# Shaping a minibinder for a DUF7768 domain-containing protein

A proline on the target, a DUF7768 domain-containing protein, sits cupped by aromatic and leucine side chains of the starting 68-residue minibinder. Nearby, the binder's third helix lies along a target helix.

Target sequence: MKEIQKRVYVATPYGALKCQDDMRDYLAQNIARQECIKIMHAGYEPVSAVLELSGKLDENTQRELALELGLKMLEECDHIYVCDHPDVKDSKGIAAELEYAKKLGLSQLKLNKNGSAELVLWM

Starting binder: SRKEVVEAFLELGRKLGFTEEEIKELESLLEYLKKWYPEEDGFPTFVPYAVNIFEAHLHRALKRKASQ

Co-folded model of the target and the binder:
């Protein structure tokens, strides 16, 4: 039997975060790191555009490029996980990632209260 | 309770030397987070994100002190 570790795209907010501008990058990276750790504990390989692109481009001036690269990273994943942070609701980037994941047929992964993962069918 | 969590972070910030302006900013963001979750769901979701907010404020405060 071939063992394949599933990769989960970890969607977390960046531009939509309600915070002072001078802490946005630090806060976004900490949220992304924390969510990736939850996904690792659930038994998956996390993939985060926020962490991967950190320090490599300015999401404020290169927003379209950042989104394009994130969507390409999502294409390499088996599932998508959207964190429970309240600022997710205002994130156009996460909304685009969810729409693209649905188009690709990726299952959405949810975390239970005990940290275990559950795959959710698209509606 | 979520109120107790918020007060604990504010007290810790004061003990660590946050300015009154920093405390006001921290409180505003923590209250924002507190309002978004149902009471019964607050601890599994609210606390980790409250930690993230506190970490960001601590990082900024440490940078401020290092430049003094």
């Amino acid at each position: 039997m071939k063992e394949i570790q599933k990769r989960v795209y970890v969607a977390t907010p960046y531009g939509a975060l309600k915070c002072q501008d001078d802490m946005r990058d630090y806060l976004a990276q900490n949220i992304a790191r924390q969510e990736c750790i939850k996904i690792m504990h659930a038994g998956y390989e996390p993939v985060s555009a926020v962490l991967e692109l950190s320090g490599k481009l300015d999401e404020n001036t290169q927003r379209e490029l950042a989104l394009e690269l994130g969507l390409k990273m999502l294409e390499e994943c088996d599932h998508i996980y959207v964190c429970d942070h309240p600022d997710v609701k205002d994130s156009k980037g996460i909304a685009a990632e969810l729409e693209y994941a649905k188009k690709l047929g990726l299952s959405q992964l949810k975390l239970n209260k005990n940290g275990s993962a559950e795959l959710v069918l698209w509606m | 309770s979520r109120k107790e969590v918020v007060e604990a972070f504010l007290e810790l910030g004061r003990k660590l030397g946050f300015t009154e302006e920093e405390i006001k900013e921290l409180e505003s963001l923590l209250e924002y987070l507190k309002k978004w979750y149902p009471e019964e769901d607050g601890f599994p979701t609210f606390v980790p994100y409250a930690v993230n907010i506190f970490e960001a404020h601590l990082h900024r405060a440490l940078k401020r002190k290092a430049s003094q």

All structures and binding effects here come from computation, not experiment. Every mutation is in the binder, and each trial is compared with the reference, the best design so far.

## Trial 1

In helix 3, Pro48 grazes target Gln34, while Asn52 hydrogen-bonds to it and touches target Ile31. Do aspartate in place of Pro48 and leucine in place of Asn52 qualify as an improvement?

Result: They don't; predicted binding drops sharply. No reliable pose emerges to show which mutation is responsible.

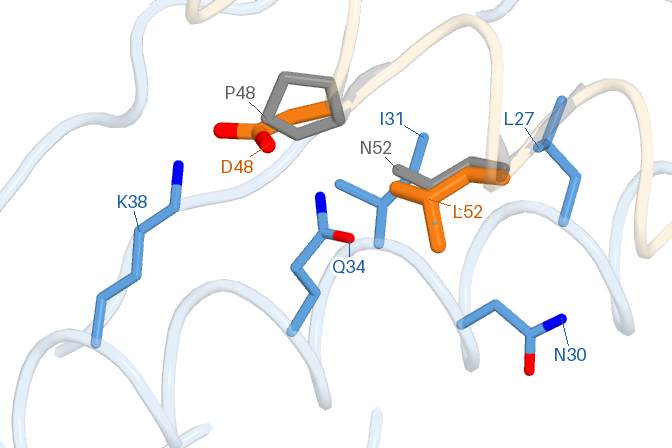
Leu52 and Asp48 overlaid on the reference pose, with old side chains gray, new ones orange, and target residues, including Ile31 and Gln34, blue. The close-ups each come from a single predicted structure, whose polar contacts are dashed; a bond that most other predictions lack is treated as absent in the text.

## Trial 2

Trp36 rests on target Pro86 and Lys89, Pro48 skims target Gln34, and Glu55 hydrogen-bonds to target Asn30. Do tyrosine in place of Trp36, lysine in place of Pro48 and leucine in place of Glu55 reduce the binder's hold?

Result: Yes, the predicted hold is reduced. Without a dependable structure, the cause stays open.

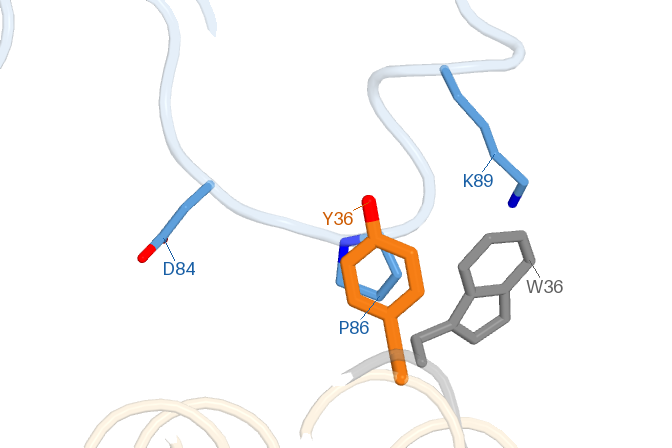
Tyrosine in place of Trp36, near target Pro86 and Lys89.

## Trial 3

With only aspartate in place of Pro48, at the fringe of target Gln34, is binding tightened or loosened?

Result: Greatly loosened, by the look of the prediction. Proline's scant contact does not explain this; an effect on the binder's backbone is possible.

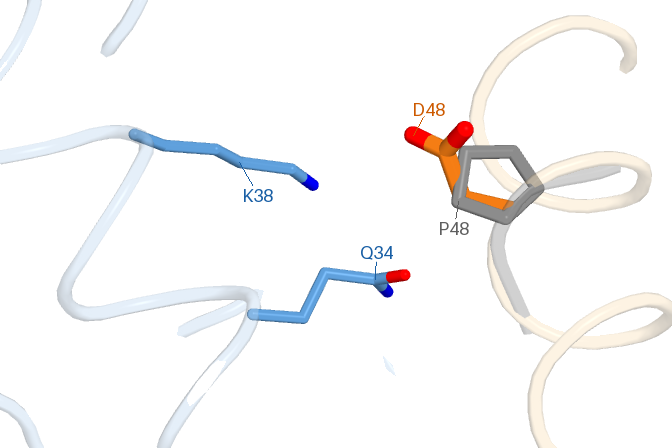
Aspartate in place of Pro48, overlaid near target Gln34 and Lys38.

## Trial 4

Tyr32, in helix 2, touches target Lys18 and Pro86 and hydrogen-bonds to target Asp87; Glu55 bonds to target Asn30. Do phenylalanines in place of both earn a place?

Result: They don't; computed binding falls steeply. Phenylalanine can make neither hydrogen bond, which may be why.

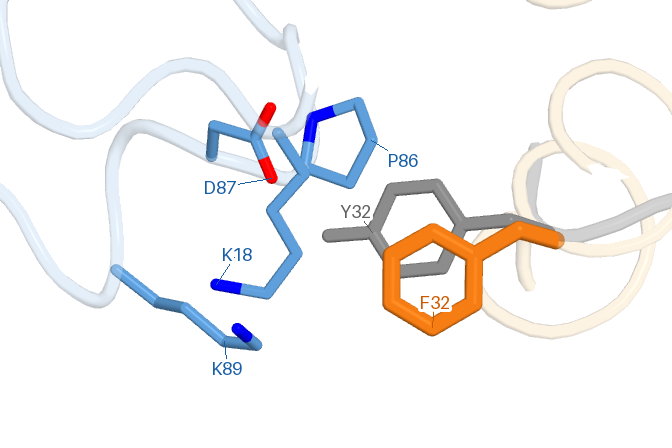
Phenylalanine in place of Tyr32, overlaid near target Lys18, Pro86 and Asp87.

## Trial 5

Lys35, in helix 2, has no lasting target contact; Arg60, in helix 3, forms a salt bridge with target Asp22 and touches target Met23. Do glutamate in place of Lys35 and glutamine in place of Arg60 weaken the hold?

Result: No, the modelled hold becomes firmer, and both carry forward. Gln60 lies against both target residues and hydrogen-bonds to the Asp22 backbone, so the salt bridge seems dispensable. Glu35 makes no steady contact, though it could contribute indirectly.

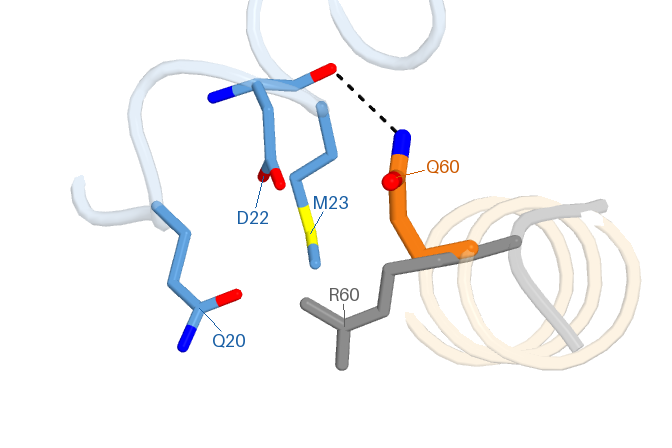
Glutamine in place of Arg60, near target Asp22 and Met23.

## Trial 6

Tyr49, in helix 3, packs and hydrogen-bonds among target Glu35, Asp84 and His85; Gln60 meets target Asp22 and Met23. With threonine in place of Tyr49 and histidine in place of Gln60, does binding tighten or loosen?

Result: It is predicted to loosen greatly, with no trustworthy pose. Threonine is probably too short to reach tyrosine's partners, though histidine may share the blame.

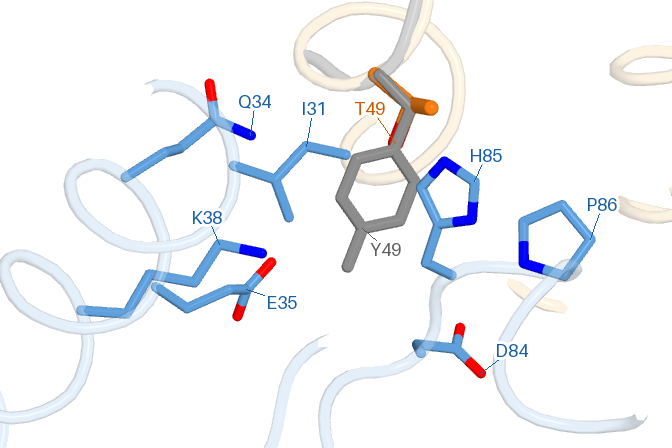
Threonine in place of Tyr49, overlaid near target Glu35, Asp84 and His85.

## Trial 7

Trp36 covers target Pro86 and Lys89, while Thr45 and Pro48 only brush target Asp84 and Gln34, respectively. Do alanine in place of Trp36, serine in place of Thr45 and aspartate in place of Pro48 qualify as a gain?

Result: They qualify; predicted binding goes up, and all three are kept. Ala36 still touches target Pro86, Ser45 hydrogen-bonds to target Asp84, and Asp48 meets target Gln34 and forms a salt bridge with target Lys38. The same aspartate hurt alone, so its effect apparently depends on its companions.

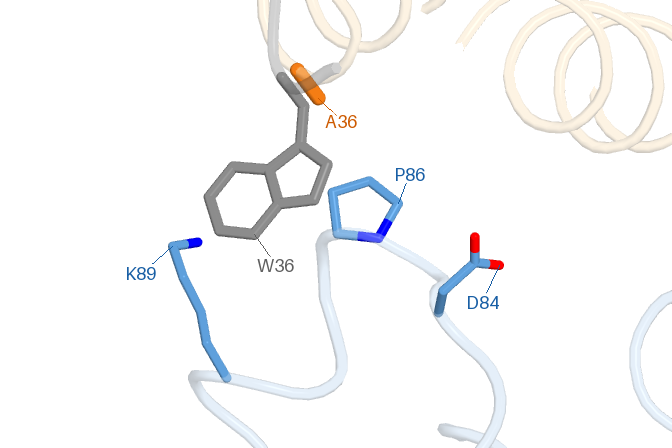
Alanine in place of Trp36, near target Pro86 and Lys89.

## Trial 8

Ala36 touches target Pro86, and Asp48 pairs with target Lys38. Do glutamates in place of both lessen the hold?

Result: No, the computed hold is about the same, and the reference stays. Glu36 gains a salt bridge to target Lys89. Glu48 keeps its bridge and bonds to target Gln34, but approaches the negative target Glu35, while binder Glu55 loses its bond to target Asn30. Gains and costs may cancel.

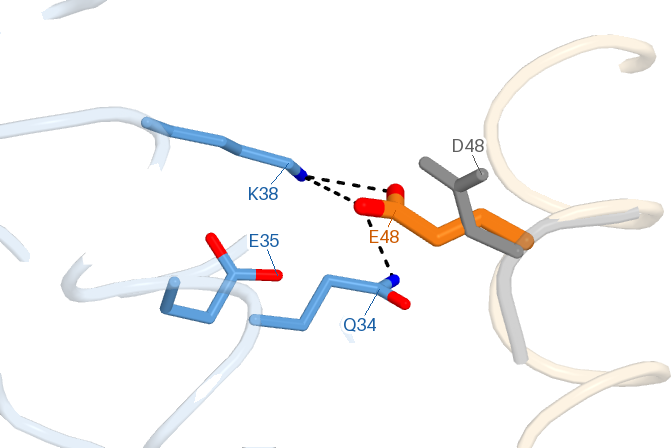
Glutamate in place of Asp48, near target Gln34, Glu35 and Lys38.

## Trial 9

Ser45 hydrogen-bonds to target Asp84; Asn52 meets target Ile31 and Gln34. With histidine in place of Ser45 and aspartate in place of Asn52, is binding tighter or looser?

Result: Much looser, in the model. His45 touches target Asp84 without the hydrogen bond. Asp52 keeps its partners and adds target Asn30, but binder Glu55 loses its bond there and binder Ala56 leaves target Met23. Placing a charge against the nonpolar target Ile31 may also be costly.

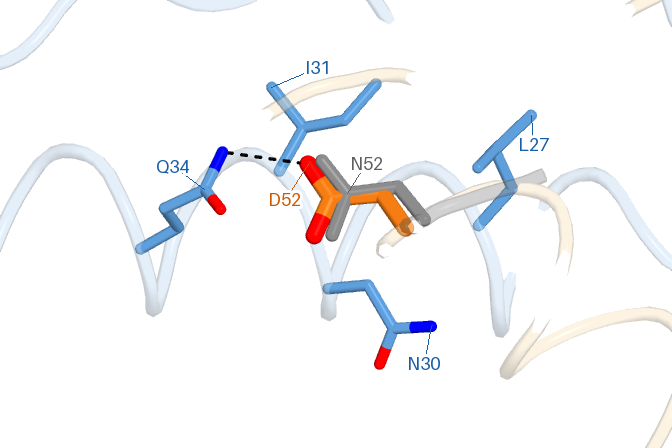
Aspartate in place of Asn52, near target Asn30, Ile31 and Gln34.

## Trial 10

The loop residue Tyr37 contacts target Asp84 and Pro86, Tyr49 bonds to target Glu35, Asp84 and His85, and His59 leans on target Tyr26. Are tryptophan in place of Tyr37, valine in place of Tyr49 and tryptophan in place of His59 worth keeping?

Result: They aren't; predicted binding plunges. Losing both tyrosine hydroxyls is a plausible cause, but no mutation is isolated.

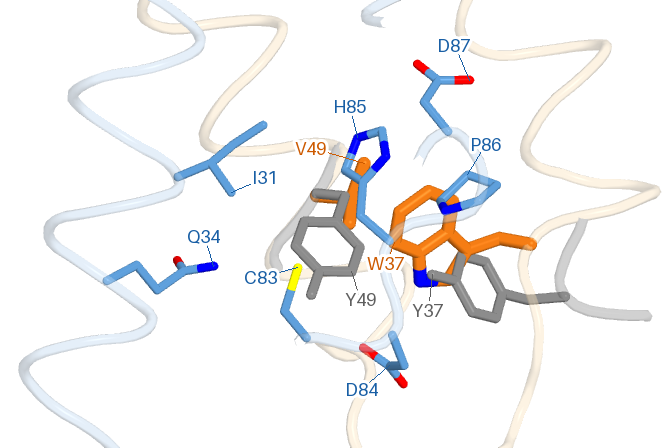
Valine in place of Tyr49 and tryptophan in place of Tyr37, overlaid near target Asp84, His85 and Pro86.

## Trial 11

Along helix 3, Asp41 touches target Lys113, Glu55 bonds to target Asn30, and Ala56 nestles against target Met23 and Leu27. Do asparagine in place of Asp41, arginine in place of Glu55 and glycine in place of Ala56 reduce the hold?

Result: Yes, the expected hold is greatly reduced, and the binder's placement is uncertain. Among other possibilities, glycine may cost both packing and helix stability.

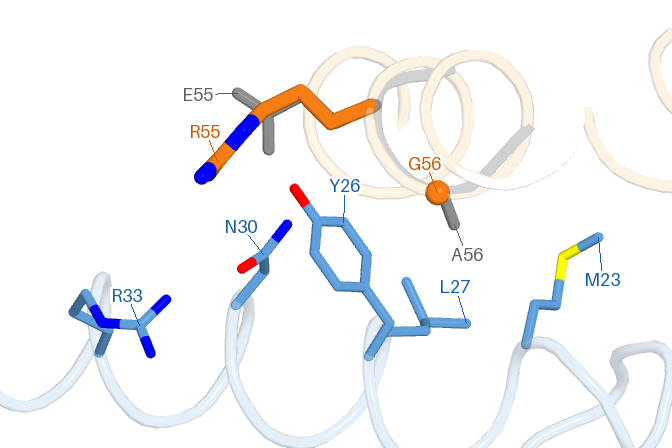
Glycine in place of Ala56 and arginine in place of Glu55, overlaid near target Met23, Leu27 and Asn30.

## Trial 12

Ser45 bonds to target Asp84, and Ile53 presses on target Leu27. With tyrosine in place of Ser45 and phenylalanine in place of Ile53, is binding tightened or loosened?

Result: Severely loosened, the prediction suggests. Either ring may be too bulky, though there is no firm structure to check.

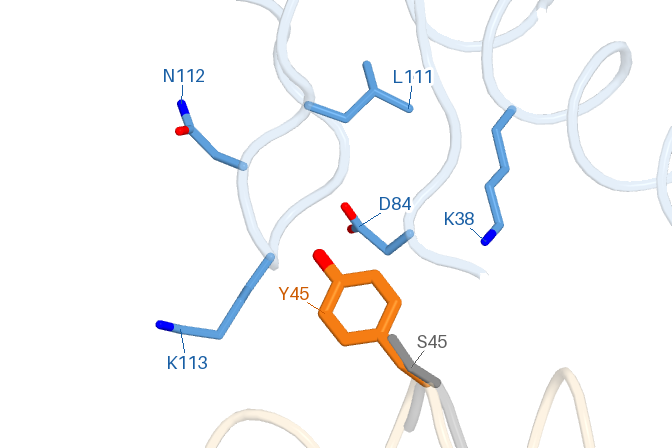
Tyrosine in place of Ser45, near target Lys38, Asp84 and Lys113.

## Trial 13

Asn52 and Ile53 lie against target Ile31 and Leu27, respectively. Do glycine in place of Asn52 and leucine in place of Ile53 make the cut?

Result: They don't; computed binding goes far down. Glycine may leave a gap, or leucine's different branching may fit poorly.

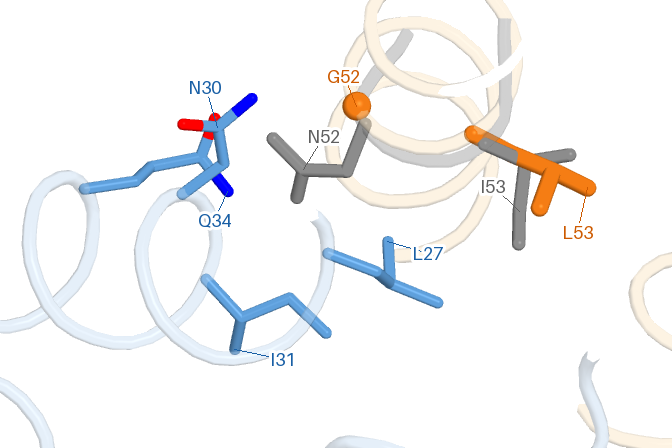
Glycine in place of Asn52 and leucine in place of Ile53, overlaid near target Leu27 and Ile31.

## Trial 14

Asn52 touches target Ile31 and hydrogen-bonds to target Gln34. Does leucine in place of Asn52, by itself, weaken the hold?

Result: No, the predicted hold becomes firmer, and Leu52 joins the reference. It packs against target Asn30, Ile31 and Gln34, and binder Ala56 now reaches target Tyr26. Nonpolar packing seems to outweigh the lost hydrogen bonds, including Tyr49's to target His85 and Glu55's to target Asn30. The loss in trial 1 probably came from Asp48.

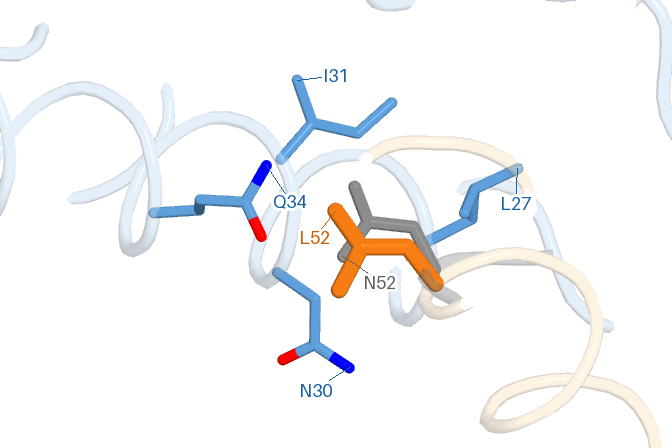
Leucine in place of Asn52, near target Asn30, Ile31 and Gln34.

## Trial 15

Tyr37 hydrogen-bonds to the backbone of target Asp84 and rests on target Pro86. With arginine in place of Tyr37, does binding tighten or loosen?

Result: It loosens markedly in the model, leaving no settled pose. A flexible, charged chain probably cannot replace a ring that both covers proline and positions a hydroxyl.

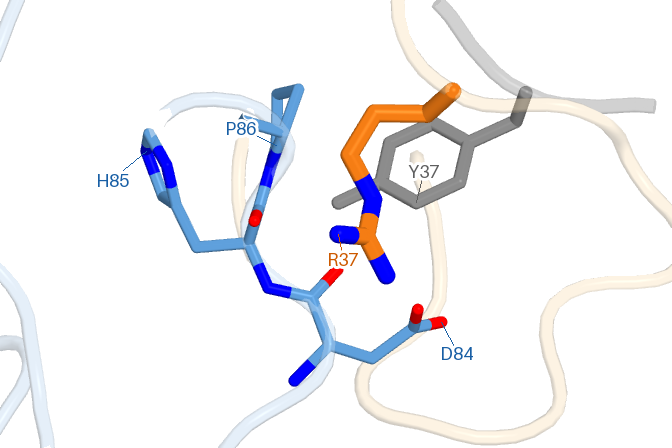
Arginine in place of Tyr37, overlaid near target Asp84, His85 and Pro86.

## Trial 16

Glu25, in helix 2, bonds to target Gln20; Glu55 now only skims target Tyr26 and Asn30. Do alanine in place of Glu25 and proline in place of Glu55 qualify as an improvement?

Result: They don't; predicted binding falls heavily. Proline likely disrupts the middle of helix 3, though trimming Glu25 may also matter.

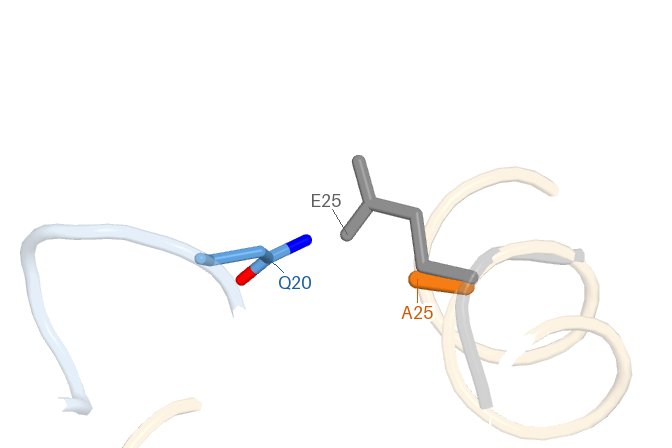
Alanine in place of Glu25, overlaid near target Gln20.

## Trial 17

Asp48 forms a salt bridge with target Lys38, while Glu55 hardly reaches target Tyr26 and Asn30. Do glutamine in place of Asp48 and aspartate in place of Glu55 lessen the hold?

Result: No, the computed hold strengthens, and both are kept. Gln48 touches target Gln34 and hydrogen-bonds to target Glu35 and Lys38; a neutral amide may suit these opposite charges. The shorter Asp55 bonds to target Tyr26 and Asn30. Either could drive the gain, which comes despite binder Glu25 losing its bond to target Gln20.

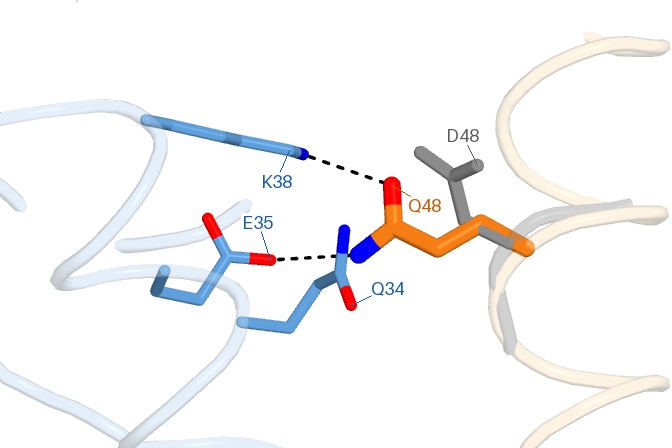
Glutamine in place of Asp48, near target Gln34, Glu35 and Lys38.

## Trial 18

Tyr37 bonds to the backbone of target Asp84, and Gln48 to target Glu35 and Lys38. With phenylalanine in place of Tyr37 and aspartate in place of Gln48, is binding tighter or looser?

Result: Far looser, going by the prediction. Earlier references tolerated Asp48, so suspicion falls on the missing tyrosine hydroxyl, although that change is not tested alone.

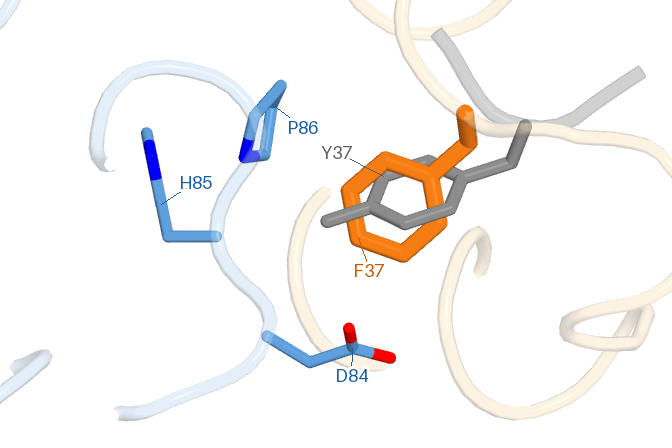
Phenylalanine in place of Tyr37, near target Asp84, His85 and Pro86.

## Trial 19

His59, late in helix 3, lies against target Tyr26. Does aspartate in place of His59 earn a place?

Result: It doesn't; modelled binding drops sharply, with no convincing pose. Aspartate probably gives up ring packing and may repel binder Asp55, one turn away.

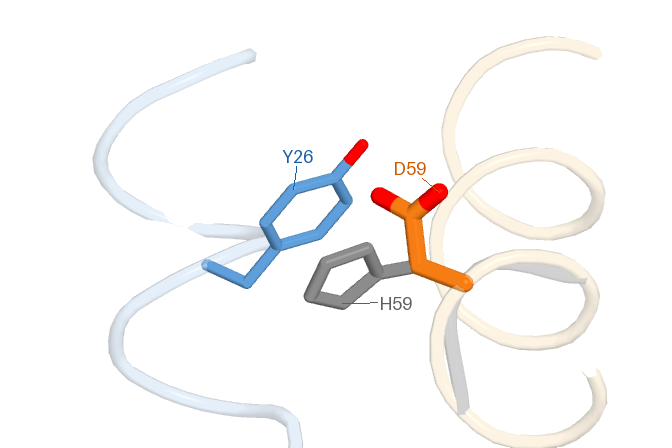
Aspartate in place of His59, overlaid near target Tyr26.

## Which design comes out best?

The design from trial 17 is predicted to bind far better than the start. It carries Glu35, Ala36, Ser45, Gln48, Leu52, Asp55 and Gln60.

Final binder: SRKEVVEAFLELGRKLGFTEEEIKELESLLEYLKEAYPEEDGFPSFVQYAVLIFDAHLHQALKRKASQ

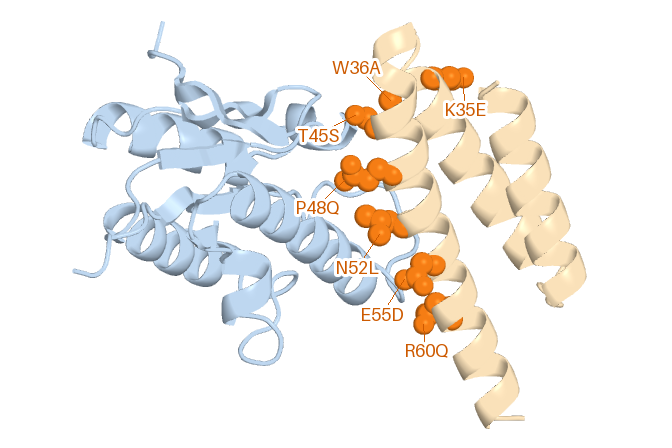
The final complex, with the target pale blue, the binder pale orange, and side chains that differ from the start as orange spheres.

## What does this target want from a binder?

Around target Asp84 to Asp87, the predictions favor binder tyrosines at 32, 37 and 49, which combine ring packing with hydrogen bonds. Small side chains serve at 36 and 45, with serine at 45 bonding to target Asp84.

Along target Met23, Tyr26, Leu27 and Ile31, they favor close packing from binder Leu52, Ile53, Ala56 and His59. At the margins, they favor hydrogen bonding from binder Gln48, Asp55 and Gln60, and salt bridges appear optional.

The evidence is cleanest for Tyr37, Leu52 and His59, each compared through a single mutation; the other preferences rest on grouped changes. The predictions disfavor charged replacements at 37 and 59 and, less certainly, lost tyrosine hydroxyls, rings at 45, charge at 52, and glycine or proline in the middle of helix 3.